# Designing a minibinder against a Sporolactobacillus DUF3842 protein

The target is a DUF3842 family protein from Sporolactobacillus, possibly a single domain of it. Its binding site comprises an exposed strand and the helices beside it. Every structure and outcome here is computed, not measured.

Target sequence: MKIAVMDGQGAGLGQTLIKKMRQNLPGDWIIIALGTNTCGTSKMVRSGATIGMSGEKAFCAFCRREAIDCIIAPIGILQPGSIHGEITESMTHAFTQLSCKKYILPVHHPKLLIPCTADIPIKQFIDDIITDLKKVCS

Starting 75-residue binder: MEFIFAADGILFEVIFDDDDDVLLELPNLSEEIARKVLSFEDKEGKTYKFTDEDGDVFTFEVKKKDDNVILDLIQ

Predicted complex (target, then binder):
């Protein structure tokens, strides 16, 4: 299995997700950390990602060139300007062009509101993704 | 572009020009990069050469070698 995890800023969500993936999923699964900056990407690799790639150009090149089984990303990936401006139009386009399964973490977003998710702890969304990945991601 | 991996508890950061082909080949070299760089007590400015399975040569310069290793791709 080859799974990409995208996050922005200091990648706190991505770190938590990757730690849980390593605790609950087969150890030979390849996890690619796709951070918006070096610091967050490095933290995701230290948390258990197999490799990391940092920045807009690396994210877009990865999405364009790599075949992966699924990608997990915060809802801000769907809207340019999100995550304190770190999400560009090119990143949103590359993400939406991926043909693989996409898990969207419905974390707080000022413009992308998903009913019935506001009071659900982030841990629950992560646990649901892990449970679904155990059933086979493909 | 930056490519990041961990080996023996040490974080490696590889910095290179925007090149999609390089980005996709670096994962195949990560174990050899770690093995060579960690085997020597060399200093900043040392270079290492690696050849991929297609015969392409990659040359890295050590920019920093402490708790983290930072490498620049110079070809």
């Amino acid at each position: 299995m080859k799974i990409a995890v995208m996050d922005g800023q200091g990648a706190g969500l991505g770190q938590t997700l990757i730690k849980k993936m390593r605790q609950n999923l087969p150890g030979d699964w390849i996890i690619i950390a796709l951070g918006t900056n070096t610091c967050g990407t490095s933290k995701m690799v230290r948390s258990g990602a197999t490799i990391g790639m940092s920045g807009e150009k690396a994210f877009c090149a990865f999405c364009r060139r790599e075949a992966i089984d699924c990608i997990i990303a915060p809802i801000g990936i769907l809207q340019p300007g999100s995550i304190h401006g770190e999400i560009t139009e090119s990143m949103t386009h590359a993400f939406t062009q991926l043909s693989c399964k996409k898990y969207i973490l419905p974390v707080h977003h000022p413009k992308l509101l998903i009913p019935c998710t506001a009071d659900i702890p982030i841990k629950q969304f992560i646990d649901d993704i892990i449970t679904d990945l155990k059933k086979v991601c493909s | 572009m930056e490519f990041i991996f961990a080996a023996d508890g040490i974080l490696f950061e590889v910095i290179f020009d925007d090149d999609d082909d390089v980005l996709l080949e670096l994962p195949n070299l990560s174990e050899e990069i770690a093995r060579k760089v960690l085997s020597f007590e060399d200093k900043e400015g040392k270079t290492y050469k690696f050849t991929d399975e297609d015969g392409d040569v990659f040359t890295f310069e050590v920019k920093k070698k402490d708790d983290n290793v930072i490498l620049d791709l110079i070809q």

The binder's first strand pairs with target Gly52 and Ser54, while its first helix faces target Ile51, Met53 and the stretch from Ala58 to Glu66. Mutations are always in the binder, and each mutant is made from, and compared with, the best design so far.

## p.Asp20Glu

Is p.Asp20Glu tolerated without loss of affinity?

Prediction: Yes, and affinity even improves. In the binder's helix, Asp20 rests on target Ala61 and forms a salt bridge with Arg64. Glutamate keeps both and also bridges to Arg65, probably thanks to its extra methylene. We keep it.

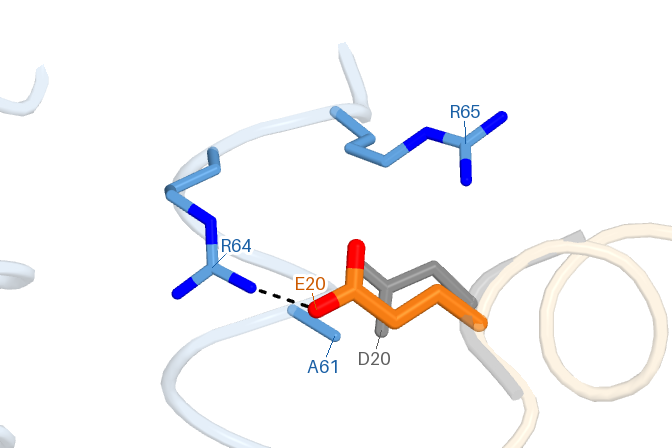
p.Asp20Glu near target Ala61, Arg64 and Arg65, with the old side chain gray, the new one orange and target residues blue. The close-ups each come from a single predicted structure, whose polar contacts are dashed; the description keeps to bonds found in a majority of the models.

## p.Phe3Val

Claim: p.Phe3Val makes a better binder. Agree or disagree?

Prediction: Agree, it binds better. In the binder's first strand, Phe3 lies against target Ile51, whereas valine only grazes Ile51 and Gly52. Contacts don't explain the gain, though valine generally suits strands. Val3 is carried forward.

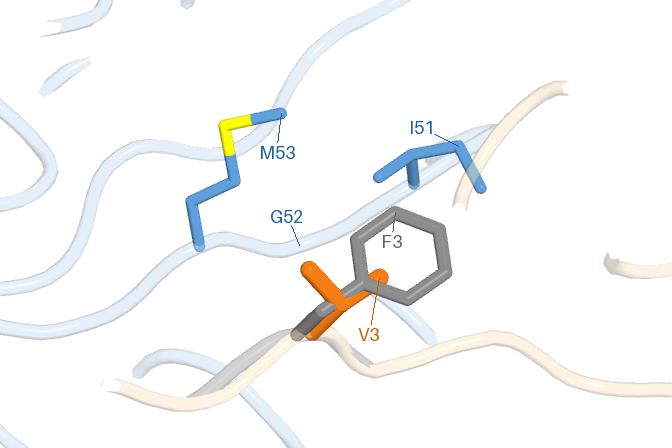
p.Phe3Val beside target Ile51, Gly52 and Met53.

## p.Leu23Phe

Is binding lower or higher after p.Leu23Phe?

Prediction: Much lower. The binder's helical Leu23 nestles against target Met53 and Ala58. The ring adds Ala61 and Phe62, but binder Asp21 loses its salt bridge to target Arg65. Perhaps the extra bulk shifts the helix.

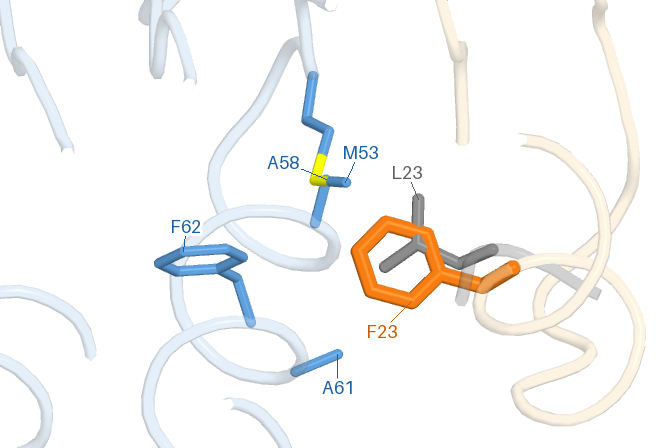
p.Leu23Phe among target Met53, Ala58, Ala61 and Phe62.

## p.Glu20Ser

Assume we introduce p.Glu20Ser. Does binding drop?

Prediction: Yes, sharply. No reliable bound arrangement emerges. Short, neutral serine cannot replace glutamate's salt bridges to target Arg64 and Arg65, a likely cause.

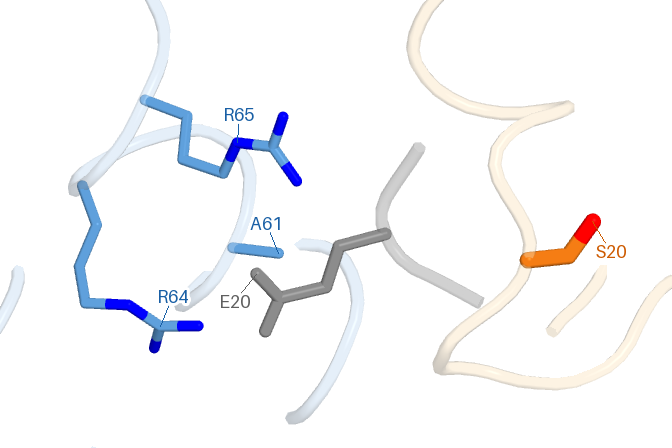
p.Glu20Ser, overlaid on the earlier design's pose, near target Ala61, Arg64 and Arg65.

## p.Asp21Glu

Could p.Asp21Glu boost affinity?

Prediction: No, binding likely stays level. Either acid at this helix position pairs with target Arg65, so extra length seems to add little. Binder Asp21 stays.

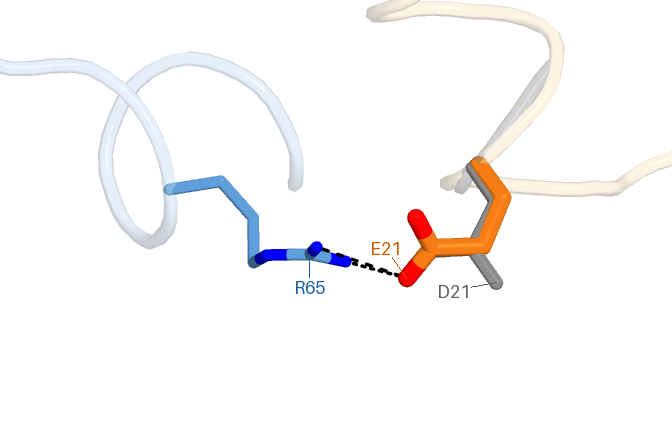
p.Asp21Glu beside target Arg65.

## p.Glu2Asp

Is p.Glu2Asp tolerated?

Prediction: Yes, with affinity about unchanged. In the binder's first strand, Glu2 leans on target Thr38 and hydrogen-bonds to it. Aspartate gives up the packing but hydrogen-bonds to both Thr38 and Ser54, apparently an even trade. Glu2 stays.

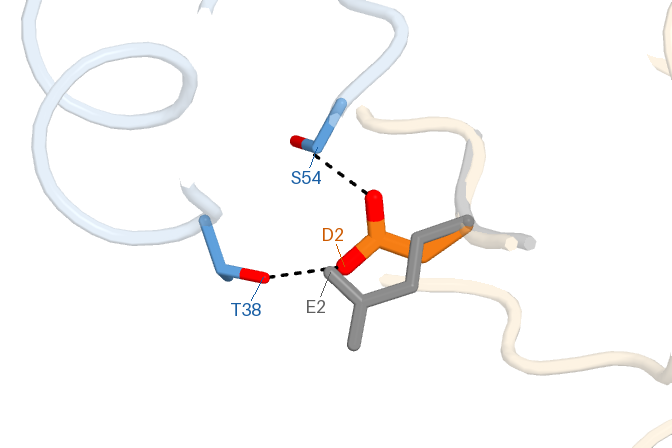
p.Glu2Asp near target Thr38 and Ser54.

## p.Leu24Lys

Claim: p.Leu24Lys improves binding. Agree or disagree?

Prediction: Disagree; it binds far worse. The binder's helical Leu24 lies against target Arg65 and Glu66, and the mutant cannot be placed with confidence. Losing a nonpolar cover for those side chains may hurt, as may putting positive charge beside arginine.

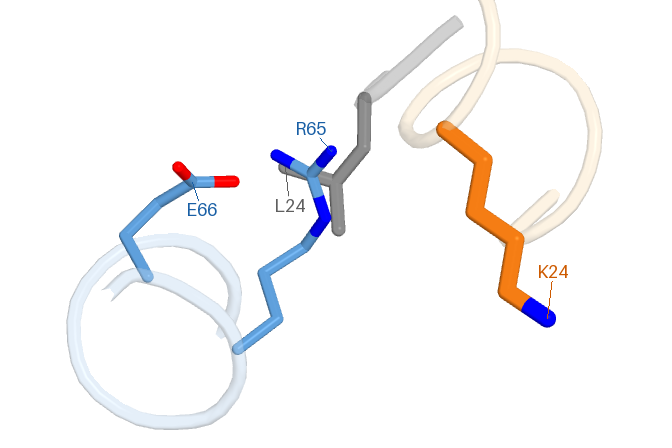
p.Leu24Lys beside target Arg65 and Glu66.

## p.Glu2Gln

Does p.Glu2Gln lower or raise binding?

Prediction: Neither; it is essentially the same. Glutamine retains glutamate's hydrogen bond and packing with target Thr38, suggesting the charge is dispensable. We don't adopt it.

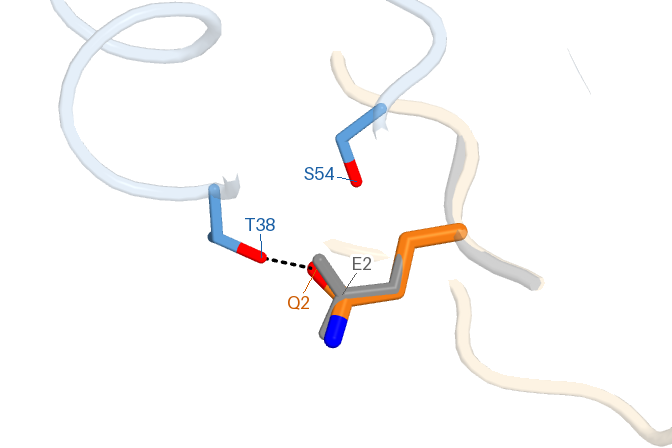
p.Glu2Gln near target Thr38 and Ser54.

## p.Glu20Tyr

Suppose we make p.Glu20Tyr. Does binding fall?

Prediction: Yes, steeply, and the docking becomes uncertain. Tyrosine has length but no charge to offer target Arg64 and Arg65. Together with serine, it suggests that this position needs an acid.

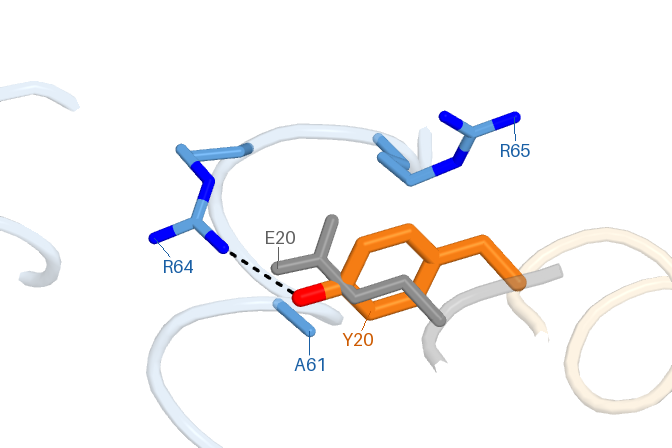
p.Glu20Tyr near target Ala61, Arg64 and Arg65.

## p.Leu23Met/p.Leu24Asn

Could p.Leu23Met/p.Leu24Asn strengthen binding?

Prediction: No, it likely weakens it greatly. Binder Met23 keeps target Met53 but loses Ala58, and Asn24 replaces leucine's packing with a hydrogen bond to Arg65. Binder Asp18 also lets go of target Lys57. Thinner nonpolar contact is a plausible cause, but we cannot divide the blame.

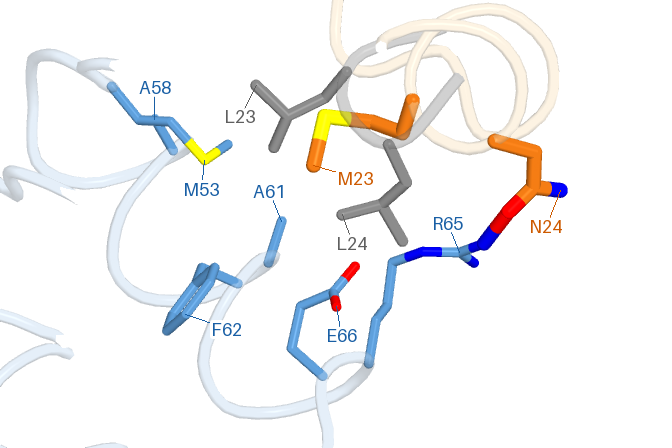
p.Leu23Met/p.Leu24Asn among target Met53, Ala58, Ala61, Phe62, Arg65 and Glu66.

## p.Glu2Asp/p.Asp21Gly

Does affinity survive p.Glu2Asp/p.Asp21Gly?

Prediction: No, much of it is lost. No dependable complex appears. Since p.Glu2Asp alone is neutral, suspicion falls on glycine, which removes a salt bridge to target Arg65 and may loosen the binder's helix.

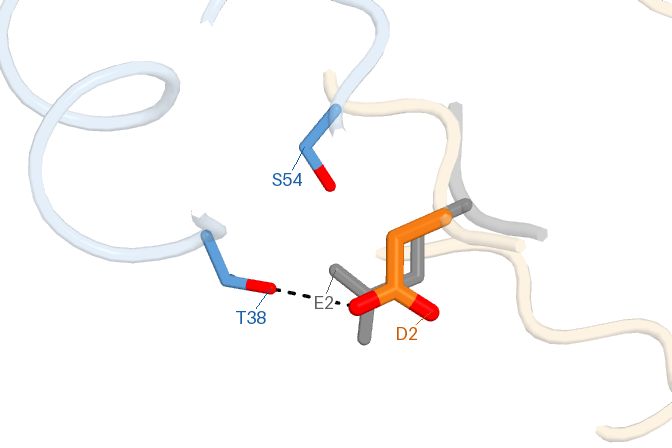
The p.Glu2Asp mutation near target Thr38 and Ser54.

## p.Ser30Glu

Claim: p.Ser30Glu gives a stronger binder. Agree or disagree?

Prediction: Disagree; it is far weaker. The binder's helical Ser30 only brushes target Ile51, yet the mutant has no trustworthy placement. A larger, charged group may fit poorly beside that nonpolar residue.

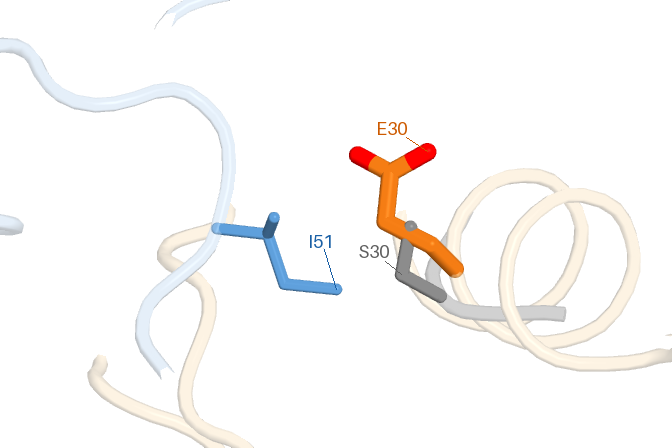
p.Ser30Glu beside target Ile51.

## p.Glu2Thr

Is binding lower or higher with p.Glu2Thr?

Prediction: Neither; it is about the same. Threonine lacks glutamate's contacts with target Thr38 and shows a backbone hydrogen bond to Ser54. Strand pairing may matter more here than the side chain. Glu2 remains.

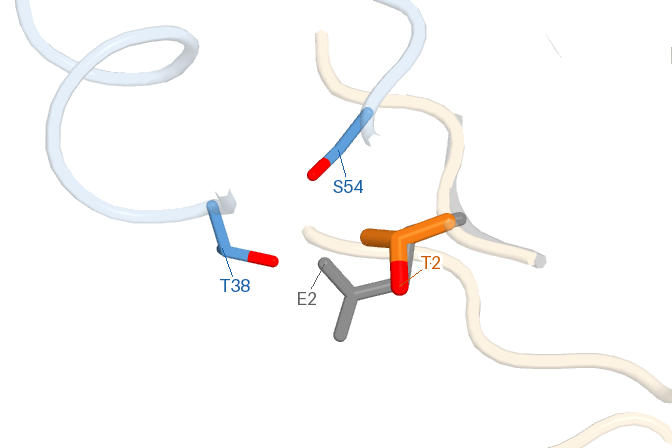
p.Glu2Thr near target Thr38 and Ser54.

## p.Phe5Ile/p.Leu24Asp

Assume we introduce p.Phe5Ile/p.Leu24Asp. Does binding drop?

Prediction: Yes, by a lot. In the binder's strand, Phe5 skims target Val45, Thr50 and Ile51, while isoleucine settles on Ile51. Binder Asp24 trades packing for a salt bridge to target Arg65, but binder Asp21 and Asp18 lose theirs. Neither mutation is isolated, although every polar replacement for Leu24 so far accompanies a large predicted loss.

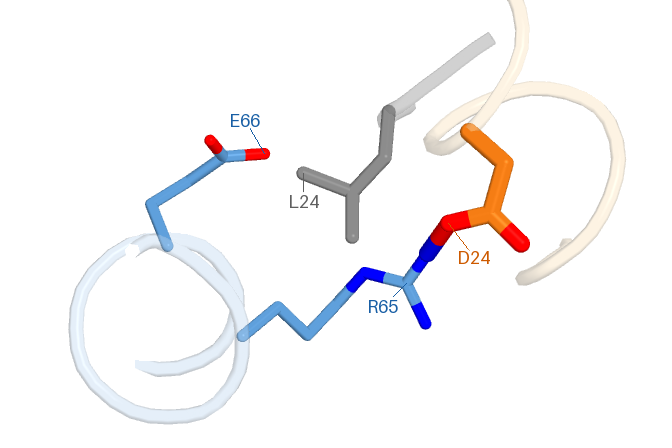
The p.Leu24Asp mutation beside target Arg65 and Glu66.

## p.Glu2His/p.Ile4Phe

Could p.Glu2His/p.Ile4Phe boost affinity?

Prediction: Yes, it likely does. Binder His2 rests on target Thr38 without glutamate's hydrogen bond, and pairs with the Ser54 backbone. Like isoleucine, binder Phe4 covers target Thr41, Ser42 and Val45 and bonds to the Gly52 backbone, but its packing shifts from Gly52 to Thr38.

Binder Val3, Leu24 and Pro27 also gain target Ile51, Phe62 and Met53, respectively, suggesting a snugger fit. The credit belongs to the pair, and we keep both.

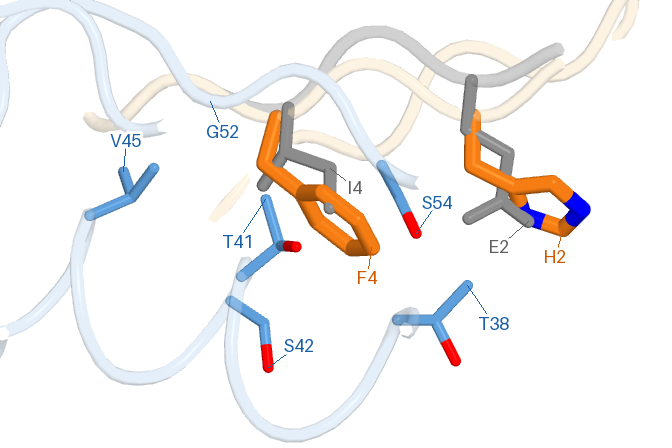
p.Glu2His/p.Ile4Phe against target Thr38, Thr41, Ser42, Val45, Gly52 and Ser54.

## p.Leu23Phe with His2 and Phe4

Is p.Leu23Phe tolerated in this background?

Prediction: No, affinity falls sharply. The ring again adds target Ala61 and Phe62 to leucine's contacts, and this time binder Leu24 loses Phe62. Crowding would fit both results: more contacts need not mean a better fit.

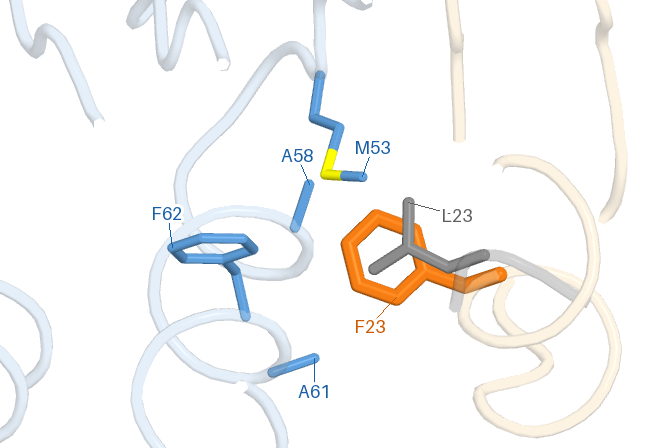
p.Leu23Phe among target Met53, Ala58, Ala61 and Phe62.

## p.His2Phe/p.Phe4Ile

Claim: p.His2Phe/p.Phe4Ile binds better than the best design so far. Agree or disagree?

Prediction: Disagree; it binds far worse. Binder Phe2 makes the same contacts as histidine, while Ile4 retreats from target Thr38 to Gly52. The contacts recently gained by binder Val3, Leu24 and Pro27 disappear. This hints that the ring matters at position 4, though both residues again change together.

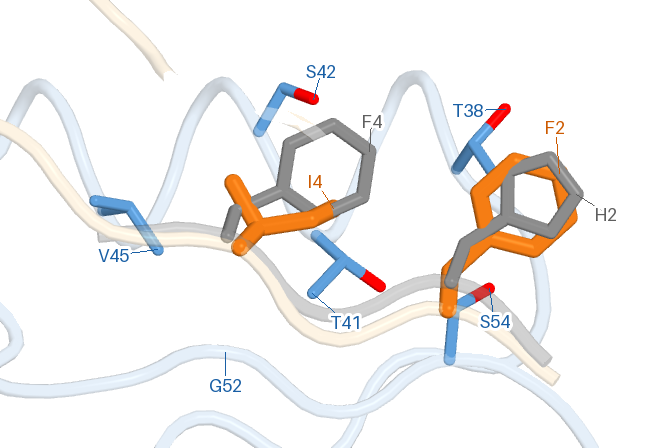
p.His2Phe/p.Phe4Ile against target Thr38, Thr41, Ser42, Val45, Gly52 and Ser54.

## p.Phe50Ala

Is binding lower or higher after p.Phe50Ala?

Prediction: Higher. Position 50 lies in the binder's third strand, where neither residue touches the target consistently, so contacts don't explain the gain. We keep Ala50.

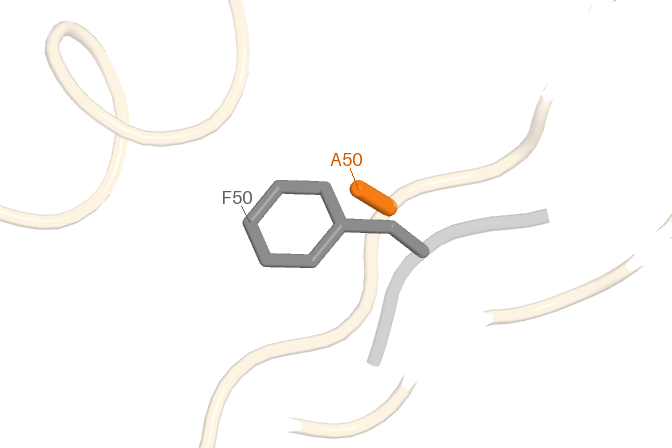
p.Phe50Ala, with no target residue close enough to draw.

## The best design overall

The best design carries p.Glu2His/p.Phe3Val/p.Ile4Phe/p.Asp20Glu/p.Phe50Ala. It is predicted to bind far better than the start, with a confidently modelled interface.

Final sequence: MHVFFAADGILFEVIFDDDEDVLLELPNLSEEIARKVLSFEDKEGKTYKATDEDGDVFTFEVKKKDDNVILDLIQ

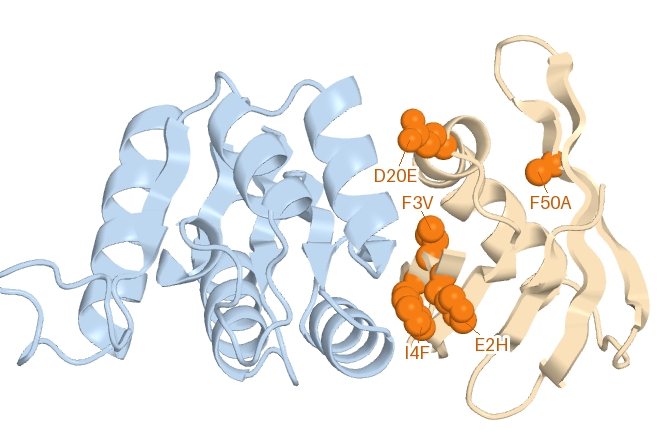
The final complex, with the target pale blue, the binder pale orange and side chains that differ from the start as orange spheres.

## What does this target want from a binder?

The predictions favor a strand whose positions 2 and 4 pair with the backbone of target Ser54 and Gly52. Position 2 accepts several polar side chains. The preferred combination is His2, a compact Val3 by target Ile51, and Phe4 across Thr38, Thr41, Ser42 and Val45.

In the binder's helix, they favor leucines at 23 and 24, covering target Met53, Ala58, Phe62 and Arg65, with Pro27 on Ile51 and Met53. Acids belong at the rim: glutamate at 20 for target Arg64 and Arg65, and either acid at 21 for Arg65. Binder Asp18, Leu11 and Asn68 contact target Lys57, Val45 and Arg46, respectively, but remain untested. Away from the interface, alanine is preferred to phenylalanine at binder position 50.

The predictions argue against neutral residues at 20, phenylalanine at 23 and glutamate at 30. They also disfavor polar residues at 24 and glycine at 21, though that evidence comes largely from double mutants.